The target is a DUF2383 domain-containing protein from Flavobacteriaceae.

Target sequence: MSNYTEEITDKLNDIIEKNIDAQKGFEKAAENADSNGLKNYFKEKATERQKFTHDLKQEVNYMGEDAEDSGSLTGTAHRTWMDVKALFSAADDESMLEESIRGEKSAVEEYREVLKHDLPIATVKILEEQLLKIEDGLLEIKTLEDLVD

Its binding site is mostly helical, combining exposed leucines with several acidic side chains. The starting design, an 85-residue minibinder, meets it with helices 1 and 4.

Starting binder sequence: DSILDALKEIVRASFKFIRAGMQPKRALRAALEAAIEEGDDEEREVAEELIEELDEDEEEYWEDVEEFRRRVKRIVRRVRRRRRQ

Here is the predicted structure of the unmutated complex.
């Protein structure tokens, strides 16, 4: 009976998939941003998401399950944190910032929702650490958005 | 927009200092001082004006990053208004 383990790893894999999508979104935003400051910010966030994904995959594998390897194509597209399509086609830095803020807010909410469940202590610590970094980055990006107004 | 780029880099540097444990107001000052020392003429001029506004802020310590955001927004707005004259 592995319903508990399977349920937990399903939740973690959902977050892994969304973190992979976010990484792709930030990589594209870095390519499209006009300012070097924003390019660097987006590159750092992409790297951060890659590390989040790596750490979570290790947790899933440690539980004896298969970790998600790729982002969503259309599986939970209407549930993705970030509209990657919008970032690919963003016309300017302000639009990229607005979509990134929307996506990061959605990530915060999903991390908080997953953390409401009964999770192993090691998993809780990883998710809480990642959540804090997302929340800190959200304040940074809001501050950058204030500058373009 | 070289000014906007400079402002973005100052904000990014400030957040790096804050993440390293520096008080938010001190983090902004450190970022501005770095911009004065290492920046081009435009970056230096903007940073000097921002330091003047920072020194006029009577609050010695900013408690958190949300206060940092509010204070930075106000200081930047004042410098931009002055430069448009």
């Amino acid at each position: 009976m592995s319903n508990y383990t399977e349920e937990i790893t399903d939740k973690l894999n959902d977050i892994i998939e969304k973190n992979i999508d976010a990484q792709k979104g930030f990589e594209k935003a870095a390519e499209n941003a006009d300012s070097n400051g924003l390019k660097n910010y987006f590159k750092e966030k992409a790297t951060e998401r890659q590390k989040f994904t790596h750490d979570l995959k290790q947790e899933v594998n440690y539980m004896g399950e298969d970790a998600e390897d790729s982002g969503s194509l259309t599986g939970t597209a209407h549930r993705t944190w970030m509209d990657v399509k919008a970032l690919f086609s963003a016309a300017d830095d302000e639009s990229m910032l607005e979509e990134s803020i929307r996506g990061e807010k959605s990530a915060v909410e999903e991390y908080r929702e997953v953390l409401k469940h009964d999770l192993p202590i090691a998993t809780v610590k990883i998710l809480e650490e990642q959540l804090l970094k997302i929340e800190d980055g959200l304040l940074e990006i809001k501050t950058l958005e204030d500058l373009v107004d | 927009d070289s000014i906007l780029d400079a402002l973005k880099e100052i904000v990014r540097a400030s957040f790096k200092f804050i993440r390293a444990g520096m008080q938010p107001k001190r983090a902004l000052r450190a970022a501005l001082e770095a911009a004065i020392e290492e920046g081009d003429d435009e970056e230096r001029e903007v940073a000097e004006e921002l330091i003047e506004e920072l020194d006029e802020d009577e609050e010695e310590y900013w408690e958190d990053v949300e206060e940092f955001r509010r204070r930075v927004k106000r200081i930047v707005r004042r410098v931009r208004r002055r430069r448009r004259q």

The site spans two stretches of the target, Ser35 to Glu44 and Asp136 to Val148. All structures and outcomes here come from comparing computed models, and none is measured. Each candidate makes one edit to the parent sequence, meaning the best binder design so far.

## Candidate 1: Arg83Leu

Would swapping the starting design for the Arg83Leu variant improve our binder?

Prediction: No, a setback. Binder Arg83, in helix 4, has no lasting contact with the target, yet with leucine there the binder cannot be placed reliably. The contacts do not explain this, and the edit is dropped.

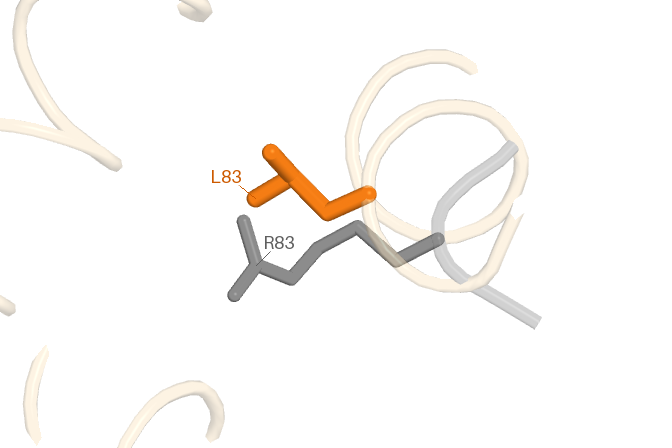
Arg83Leu, with the old side chain in gray and the new in orange; target residues, blue in these close-ups, are too distant to appear here. Only one of the repeated predictions is pictured each time, with dashes for its possible hydrogen bonds; the text counts only contacts that most of the models share.

## Candidate 2: Arg19Ser

If Arg19Ser is made, would you expect a stronger or weaker binder?

Prediction: Much weaker. Binder Arg19, in helix 1, forms salt bridges with target Asp136 and Glu140. With serine, no convincing arrangement of the complex emerges. A short, neutral side chain probably cannot replace a long, positive one beside these acids, so arginine stays.

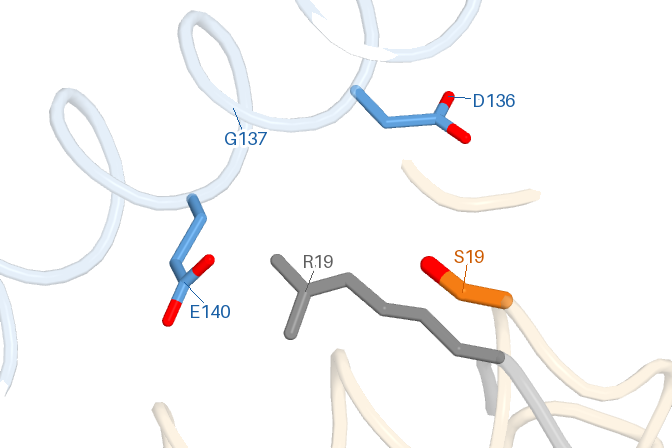
Arg19Ser beside target Asp136, Gly137 and Glu140.

## Candidate 3: Glu56Lys

After Glu56Lys, does the binder attach to the target better than before?

Prediction: No, it is expected to attach far less well. Binder Glu56 sits in helix 3 without a steady target partner. Reversing its charge leaves the binder's placement uncertain, for no reason the contacts reveal. The parent sequence stands.

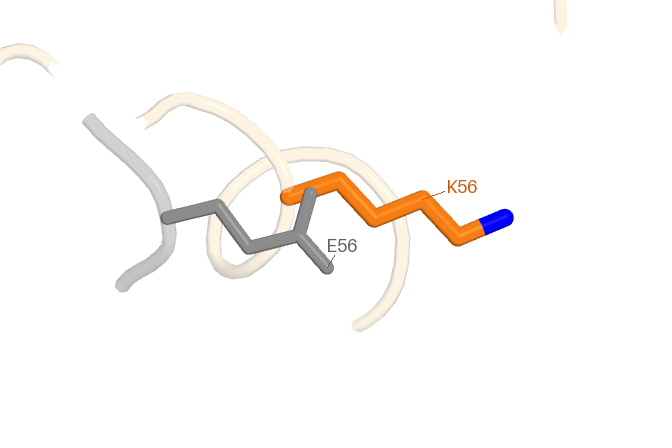
Glu56Lys, with no target residue near enough to draw.

## Candidate 4: Val65Met

Claim: the Val65Met variant and the parent sequence bind about equally. True or false?

Prediction: False; the variant is predicted to bind better. At this helix 4 position, both valine and methionine rest against target Leu139. Binder Arg69 now also meets that leucine, and binder Arg12 reaches target Leu144, while binder Asp5 leaves target Ser35. The longer, more flexible methionine may fit the nonpolar surface more comfortably. Val65Met is carried forward.

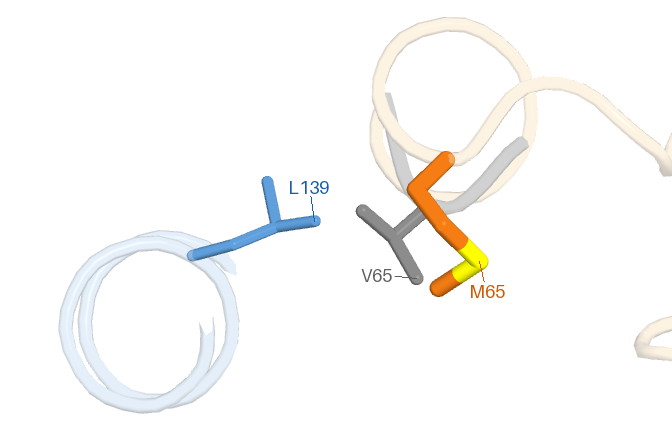
Val65Met beside target Leu139.

## Candidate 5: Phe15Tyr

If Phe15Tyr goes into the binder, is the complex more or less stable?

Prediction: Less stable, as modelled. Binder Phe15, in helix 1, lies against target Leu139, Glu140 and Thr143. Tyrosine adds hydrogen bonds to Thr143 and the Leu139 backbone, but both its ring and binder Arg69 lose their packing against Leu139. In this parent sequence, the new bonds may not repay that loss. Phenylalanine stays.

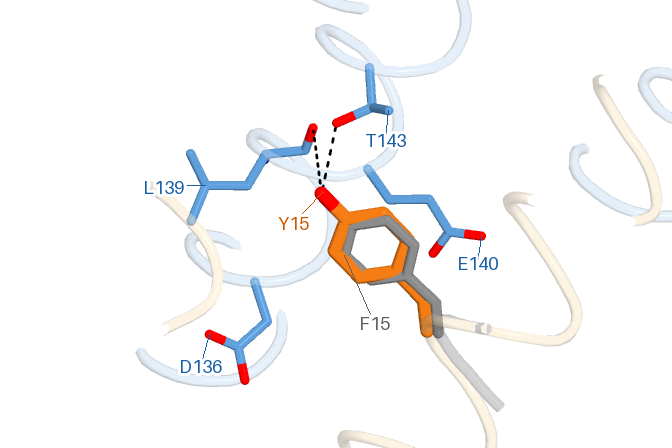
Phe15Tyr among target Asp136, Leu139, Glu140 and Thr143.

## Candidate 6: Leu7Phe

What do you predict Leu7Phe does to complex formation?

Prediction: Complex formation is predicted to be strongly disfavoured. Binder Leu7, in helix 1, only grazes target Leu147, and so does phenylalanine. The contacts leave the loss unexplained, though the bulky ring might disturb the binder's own packing. The edit is discarded.

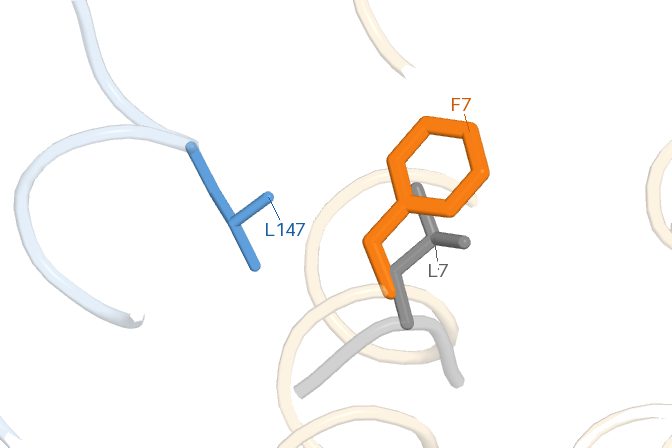
Leu7Phe near target Leu147.

## Candidate 7: Arg12Trp

Would replacing the parent sequence with the Arg12Trp variant be an improvement?

Prediction: No, a setback. From helix 1, binder Arg12 forms salt bridges with target Glu44 and Glu140, hydrogen-bonds to the Gly37 backbone, and lies against Gly37, Asn40, Tyr41 and Leu144. Tryptophan still meets Asn40 and Tyr41 and hydrogen-bonds to Glu44, but the salt bridges vanish, and binder Lys8 and Val11 lose some packing. This acidic spot seems to prefer a flexible positive charge, and arginine is retained.

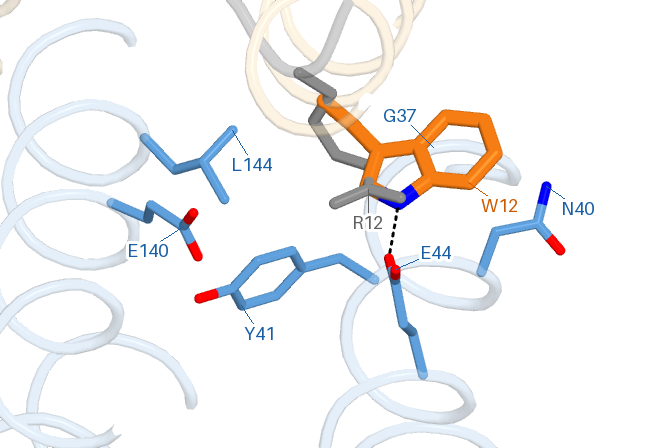
Arg12Trp with target Gly37, Asn40, Tyr41, Glu44, Glu140 and Leu144.

## Candidate 8: Arg19Asn

With Arg19Asn, would you call the result a stronger or weaker binder?

Prediction: Much weaker. Asparagine cannot form the salt bridges that binder Arg19 makes with target Asp136 and Glu140, and the modelled complex becomes unreliable. As with serine, polarity without reach or charge appears insufficient. The parent sequence is unchanged.

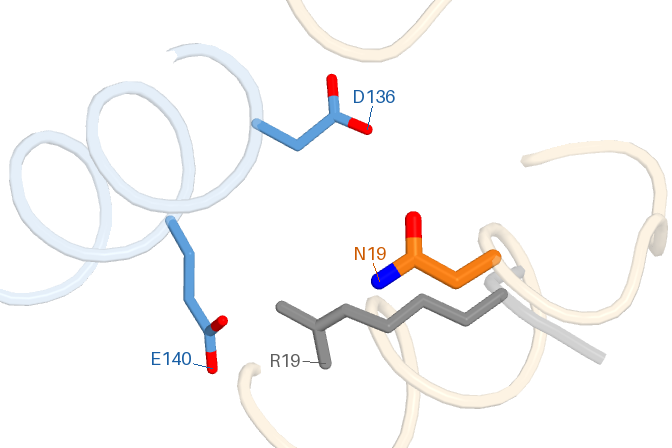
Arg19Asn beside target Asp136 and Glu140.

## Candidate 9: Lys8Ile

Can you say whether the binder attaches better after Lys8Ile?

Prediction: Yes, it is expected to attach far better. In the parent sequence, Lys8 of helix 1 leans on target Leu144 and Leu147. Isoleucine settles against target Gly37, Leu38 and Leu144, touching both stretches of the site. Nearby, binder Asp5 gains hydrogen bonds to target Ser35 and the Gly37 backbone, and binder Leu4 meets target Val148, although binder Glu9 and Arg12 give up some contacts.

A branched, nonpolar side chain plausibly suits this leucine-lined patch better than a charge, which is costly to shield from water. Lys8Ile joins Val65Met in the parent sequence.

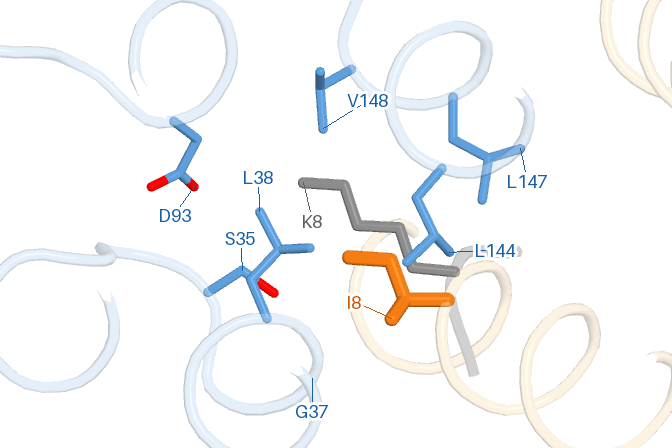
Lys8Ile with target Ser35, Gly37, Leu38, Asp93, Leu144, Leu147 and Val148.

## Candidate 10: Phe15Tyr

Claim: the new parent sequence binds about equally with or without Phe15Tyr. True or false?

Prediction: True, about equally in the models. Tyrosine again hydrogen-bonds to target Thr143 and the Leu139 backbone, but now preserves phenylalanine's packing against Leu139 as well as Glu140 and Thr143. That may be why the earlier penalty disappears. With no clear gain, the edit is left out.

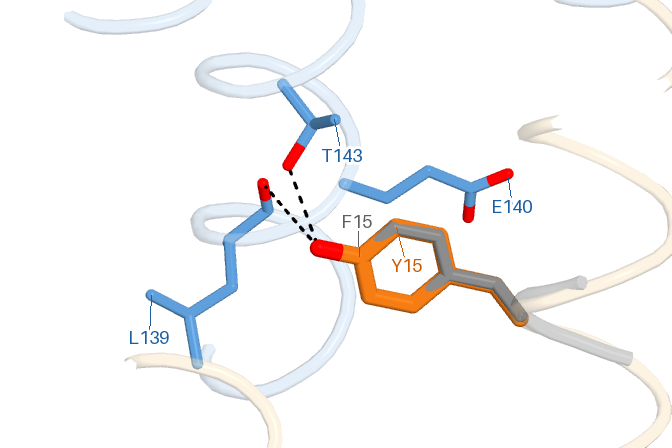
Phe15Tyr beside target Leu139, Glu140 and Thr143.

## Candidate 11: Arg77Lys

If Arg77Lys goes in, is the complex more or less stable?

Prediction: About equally stable. Neither arginine nor lysine at this helix 4 position holds a contact with the target, and the positive charge is conserved. The parent sequence keeps Arg77.

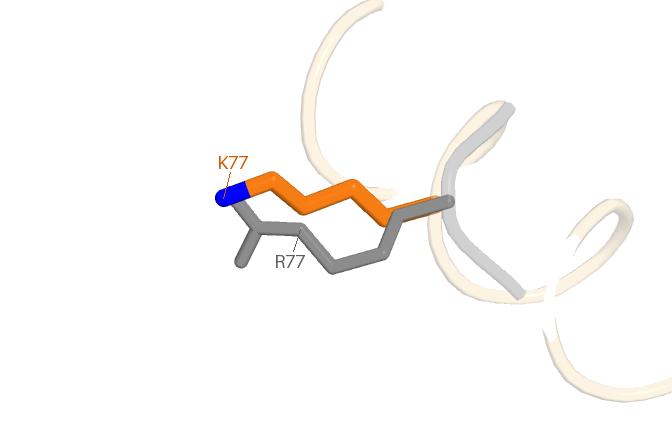
Arg77Lys, with no target residue close enough to show.

## Candidate 12: Arg74Glu

How do you expect Arg74Glu to affect complex formation?

Prediction: It is predicted to leave complex formation essentially unaffected. The edit reverses a charge on binder helix 4, but neither side chain steadily engages the target, which may explain the tolerance. It is not adopted.

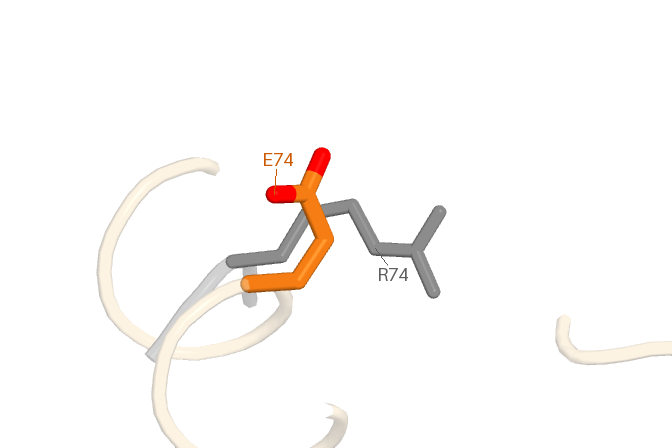
Arg74Glu, with the target too distant to draw.

## Candidate 13: Glu56Lys

Would swapping the current parent sequence for its Glu56Lys variant improve the design?

Prediction: No, it's a lateral change, and it is not kept. Neither residue at this helix 3 position has a steady target partner. Elsewhere, binder Arg12 and Arg69 pick up target Leu144 and Leu139 respectively, while binder Met65 loses target Asp136. The same edit is very costly in the starting design, so the improved interface may be more forgiving.

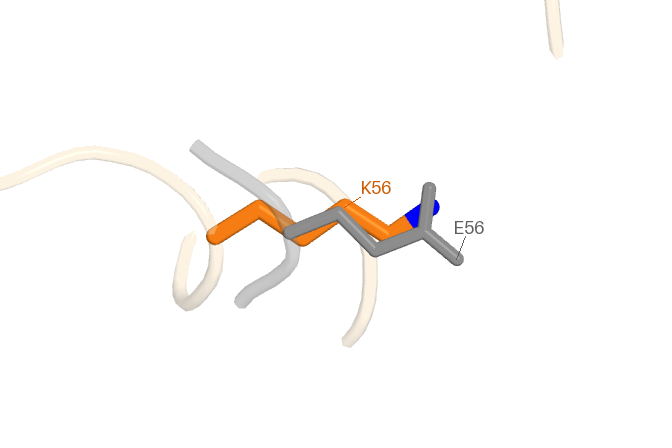
Glu56Lys, with no target residue within drawing range.

## Candidate 14: Lys16Gly

If Lys16Gly is made, would you expect a stronger or weaker binder?

Prediction: Neither; computed binding is comparable to before. Glycine removes the salt bridge between Lys16, in binder helix 1, and target Glu44, while binder Arg19 gains packing against target Asp136. The bridge seems dispensable, perhaps because binder Arg12 also pairs with that glutamate. The parent sequence stands.

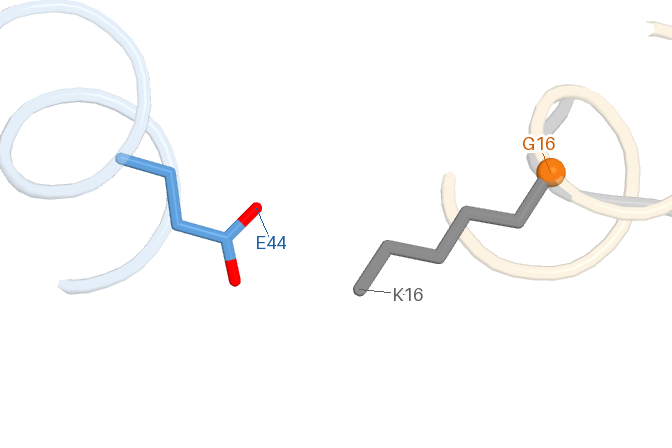
Lys16Gly near target Glu44.

## Candidate 15: Lys16Arg

After Lys16Arg, does the binder attach better than before?

Prediction: No, it is expected to attach about as before. Arginine retains the positive charge but not lysine's salt bridge to target Glu44, and finds no other lasting partner. Like glycine, it suggests that binder position 16 contributes little. Lysine remains.

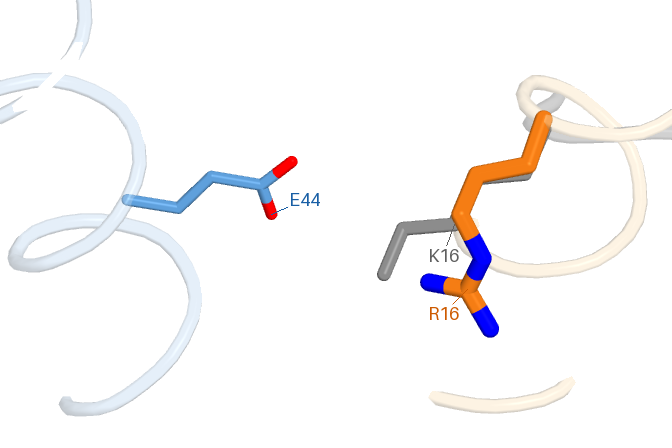
Lys16Arg near target Glu44.

## Candidate 16: Phe68Tyr

Claim: the Phe68Tyr variant and the parent sequence bind about equally. True or false?

Prediction: True, predicted binding is about equal. Either ring at this helix 4 position just brushes target Thr143. Binder Lys16, Met65 and Arg69 lose contacts with target Glu44, Asp136 and Thr143 respectively, at no evident cost. The edit is set aside.

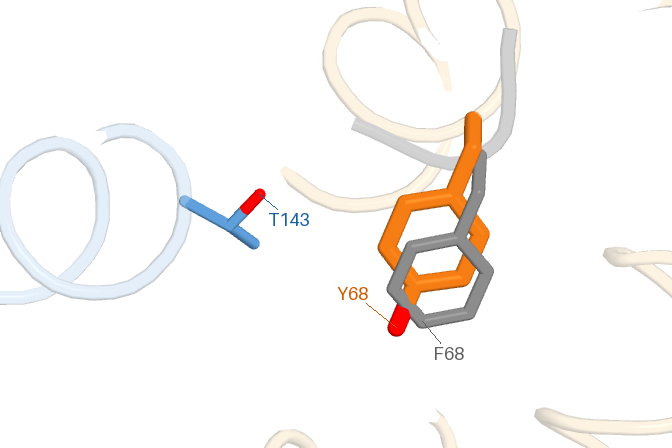
Phe68Tyr near target Thr143.

## Candidate 17: Ile8Glu

If Ile8Glu goes into the binder, is the complex more or less stable?

Prediction: Less stable, as modelled. Glutamate keeps isoleucine's contacts with target Leu38 and Leu144, trades Gly37 for Leu147, and hydrogen-bonds to Ser35 and the Leu38 backbone. Meanwhile, binder Asp5 loses its hydrogen bonds to target Ser35 and Gly37. Lysine and glutamate both trail isoleucine, suggesting that either charge is a poorer match among these leucines. Isoleucine stays.

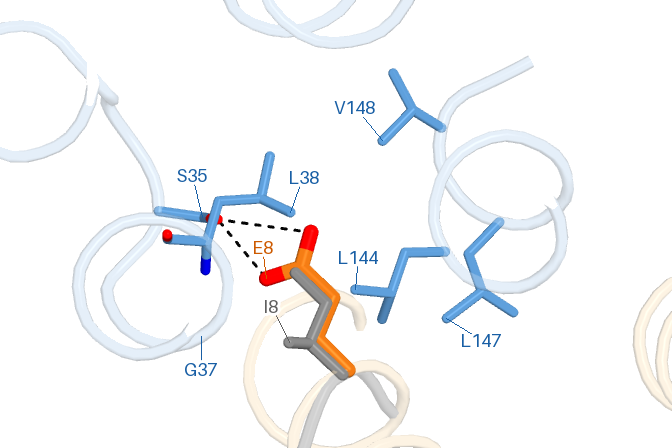
Ile8Glu among target Ser35, Gly37, Leu38, Leu144, Leu147 and Val148.

## Candidate 18: Asp5Leu

What outcome do you predict for complex formation with Asp5Leu?

Prediction: It is predicted to be strongly disfavoured. Binder Asp5, early in helix 1, hydrogen-bonds to target Ser35 and the backbone of Asn36 and Gly37. A target helix begins there, and its exposed backbone amides probably welcome a carboxylate. Leucine cannot make these bonds and only skims Gly37, while binder Leu4 and Val11 also lose target Leu147. Aspartate is retained.

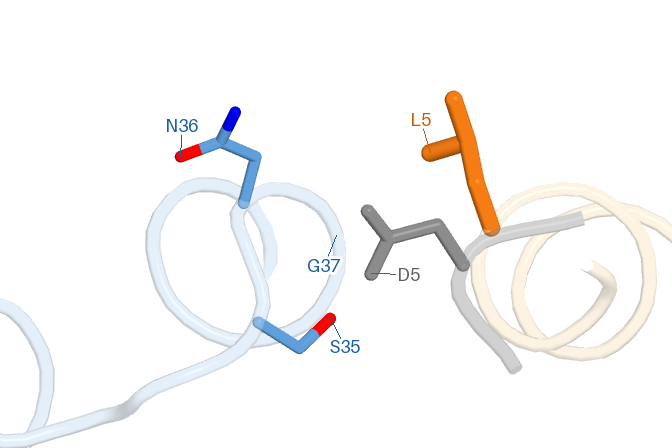
Asp5Leu beside target Ser35, Asn36 and Gly37.

## Candidate 19: Glu66Asp

Would trading the parent sequence for the Glu66Asp variant improve our binder?

Prediction: No, it's a lateral change. Binder Glu66, in helix 4, rests against target Leu139, which the shorter aspartate hardly reaches. Binder Met65 also loses touch with target Asp136. Neither contact appears critical, and the edit is not carried forward.

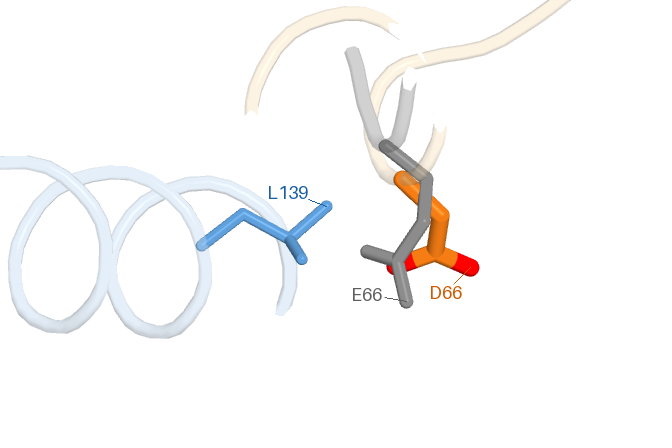
Glu66Asp near target Leu139.

## The resulting design

The best design overall carries Val65Met and Lys8Ile. It has a confidently modelled interface and is predicted to bind far better than the starting design.

Final binder sequence: DSILDALIEIVRASFKFIRAGMQPKRALRAALEAAIEEGDDEEREVAEELIEELDEDEEEYWEDMEEFRRRVKRIVRRVRRRRRQ

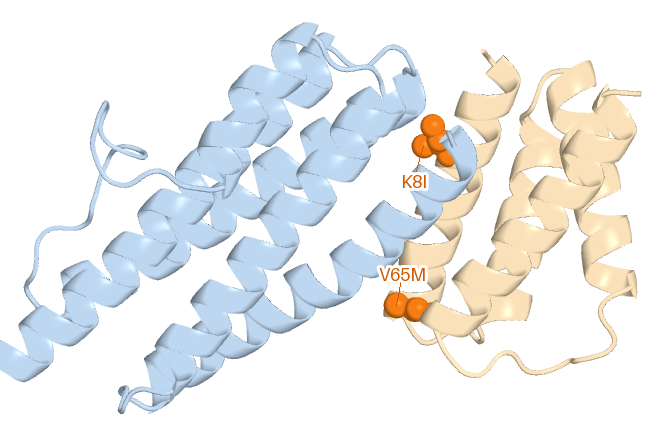
The whole final complex, with the target in pale blue, the binder in pale orange, and binder Ile8 and Met65 as orange spheres.

## What this target wants from a binder

The predictions favour nonpolar side chains over the target's leucines, flanked by well-placed charges. The largest gain comes from isoleucine at binder position 8, against target Leu38 and Leu144, and a smaller one from methionine at 65, against target Leu139. Phenylalanine serves at binder position 15, where tyrosine is at best neutral. Binder Leu4, Val11 and Val76 also cover target Leu147, and binder Arg69 pairs with target Asp146, though no edit tests these residues.

Among the binder's polar positions, the predictions favour aspartate at 5 for the helix start beside target Ser35, arginine at 12 for target Glu44, and arginine at 19 for the acidic patch around target Glu140. Binder positions 16, 66, 68, 74 and 77 tolerate the edits tried without benefiting.

The models argue against a charge at binder position 8, leucine at 5, phenylalanine at 7, tryptophan at 12 and short neutral side chains at 19. They also counsel care away from the interface, where Arg83Leu and Glu56Lys both set back the starting design, although Glu56Lys is tolerated once Ile8 and Met65 are in place.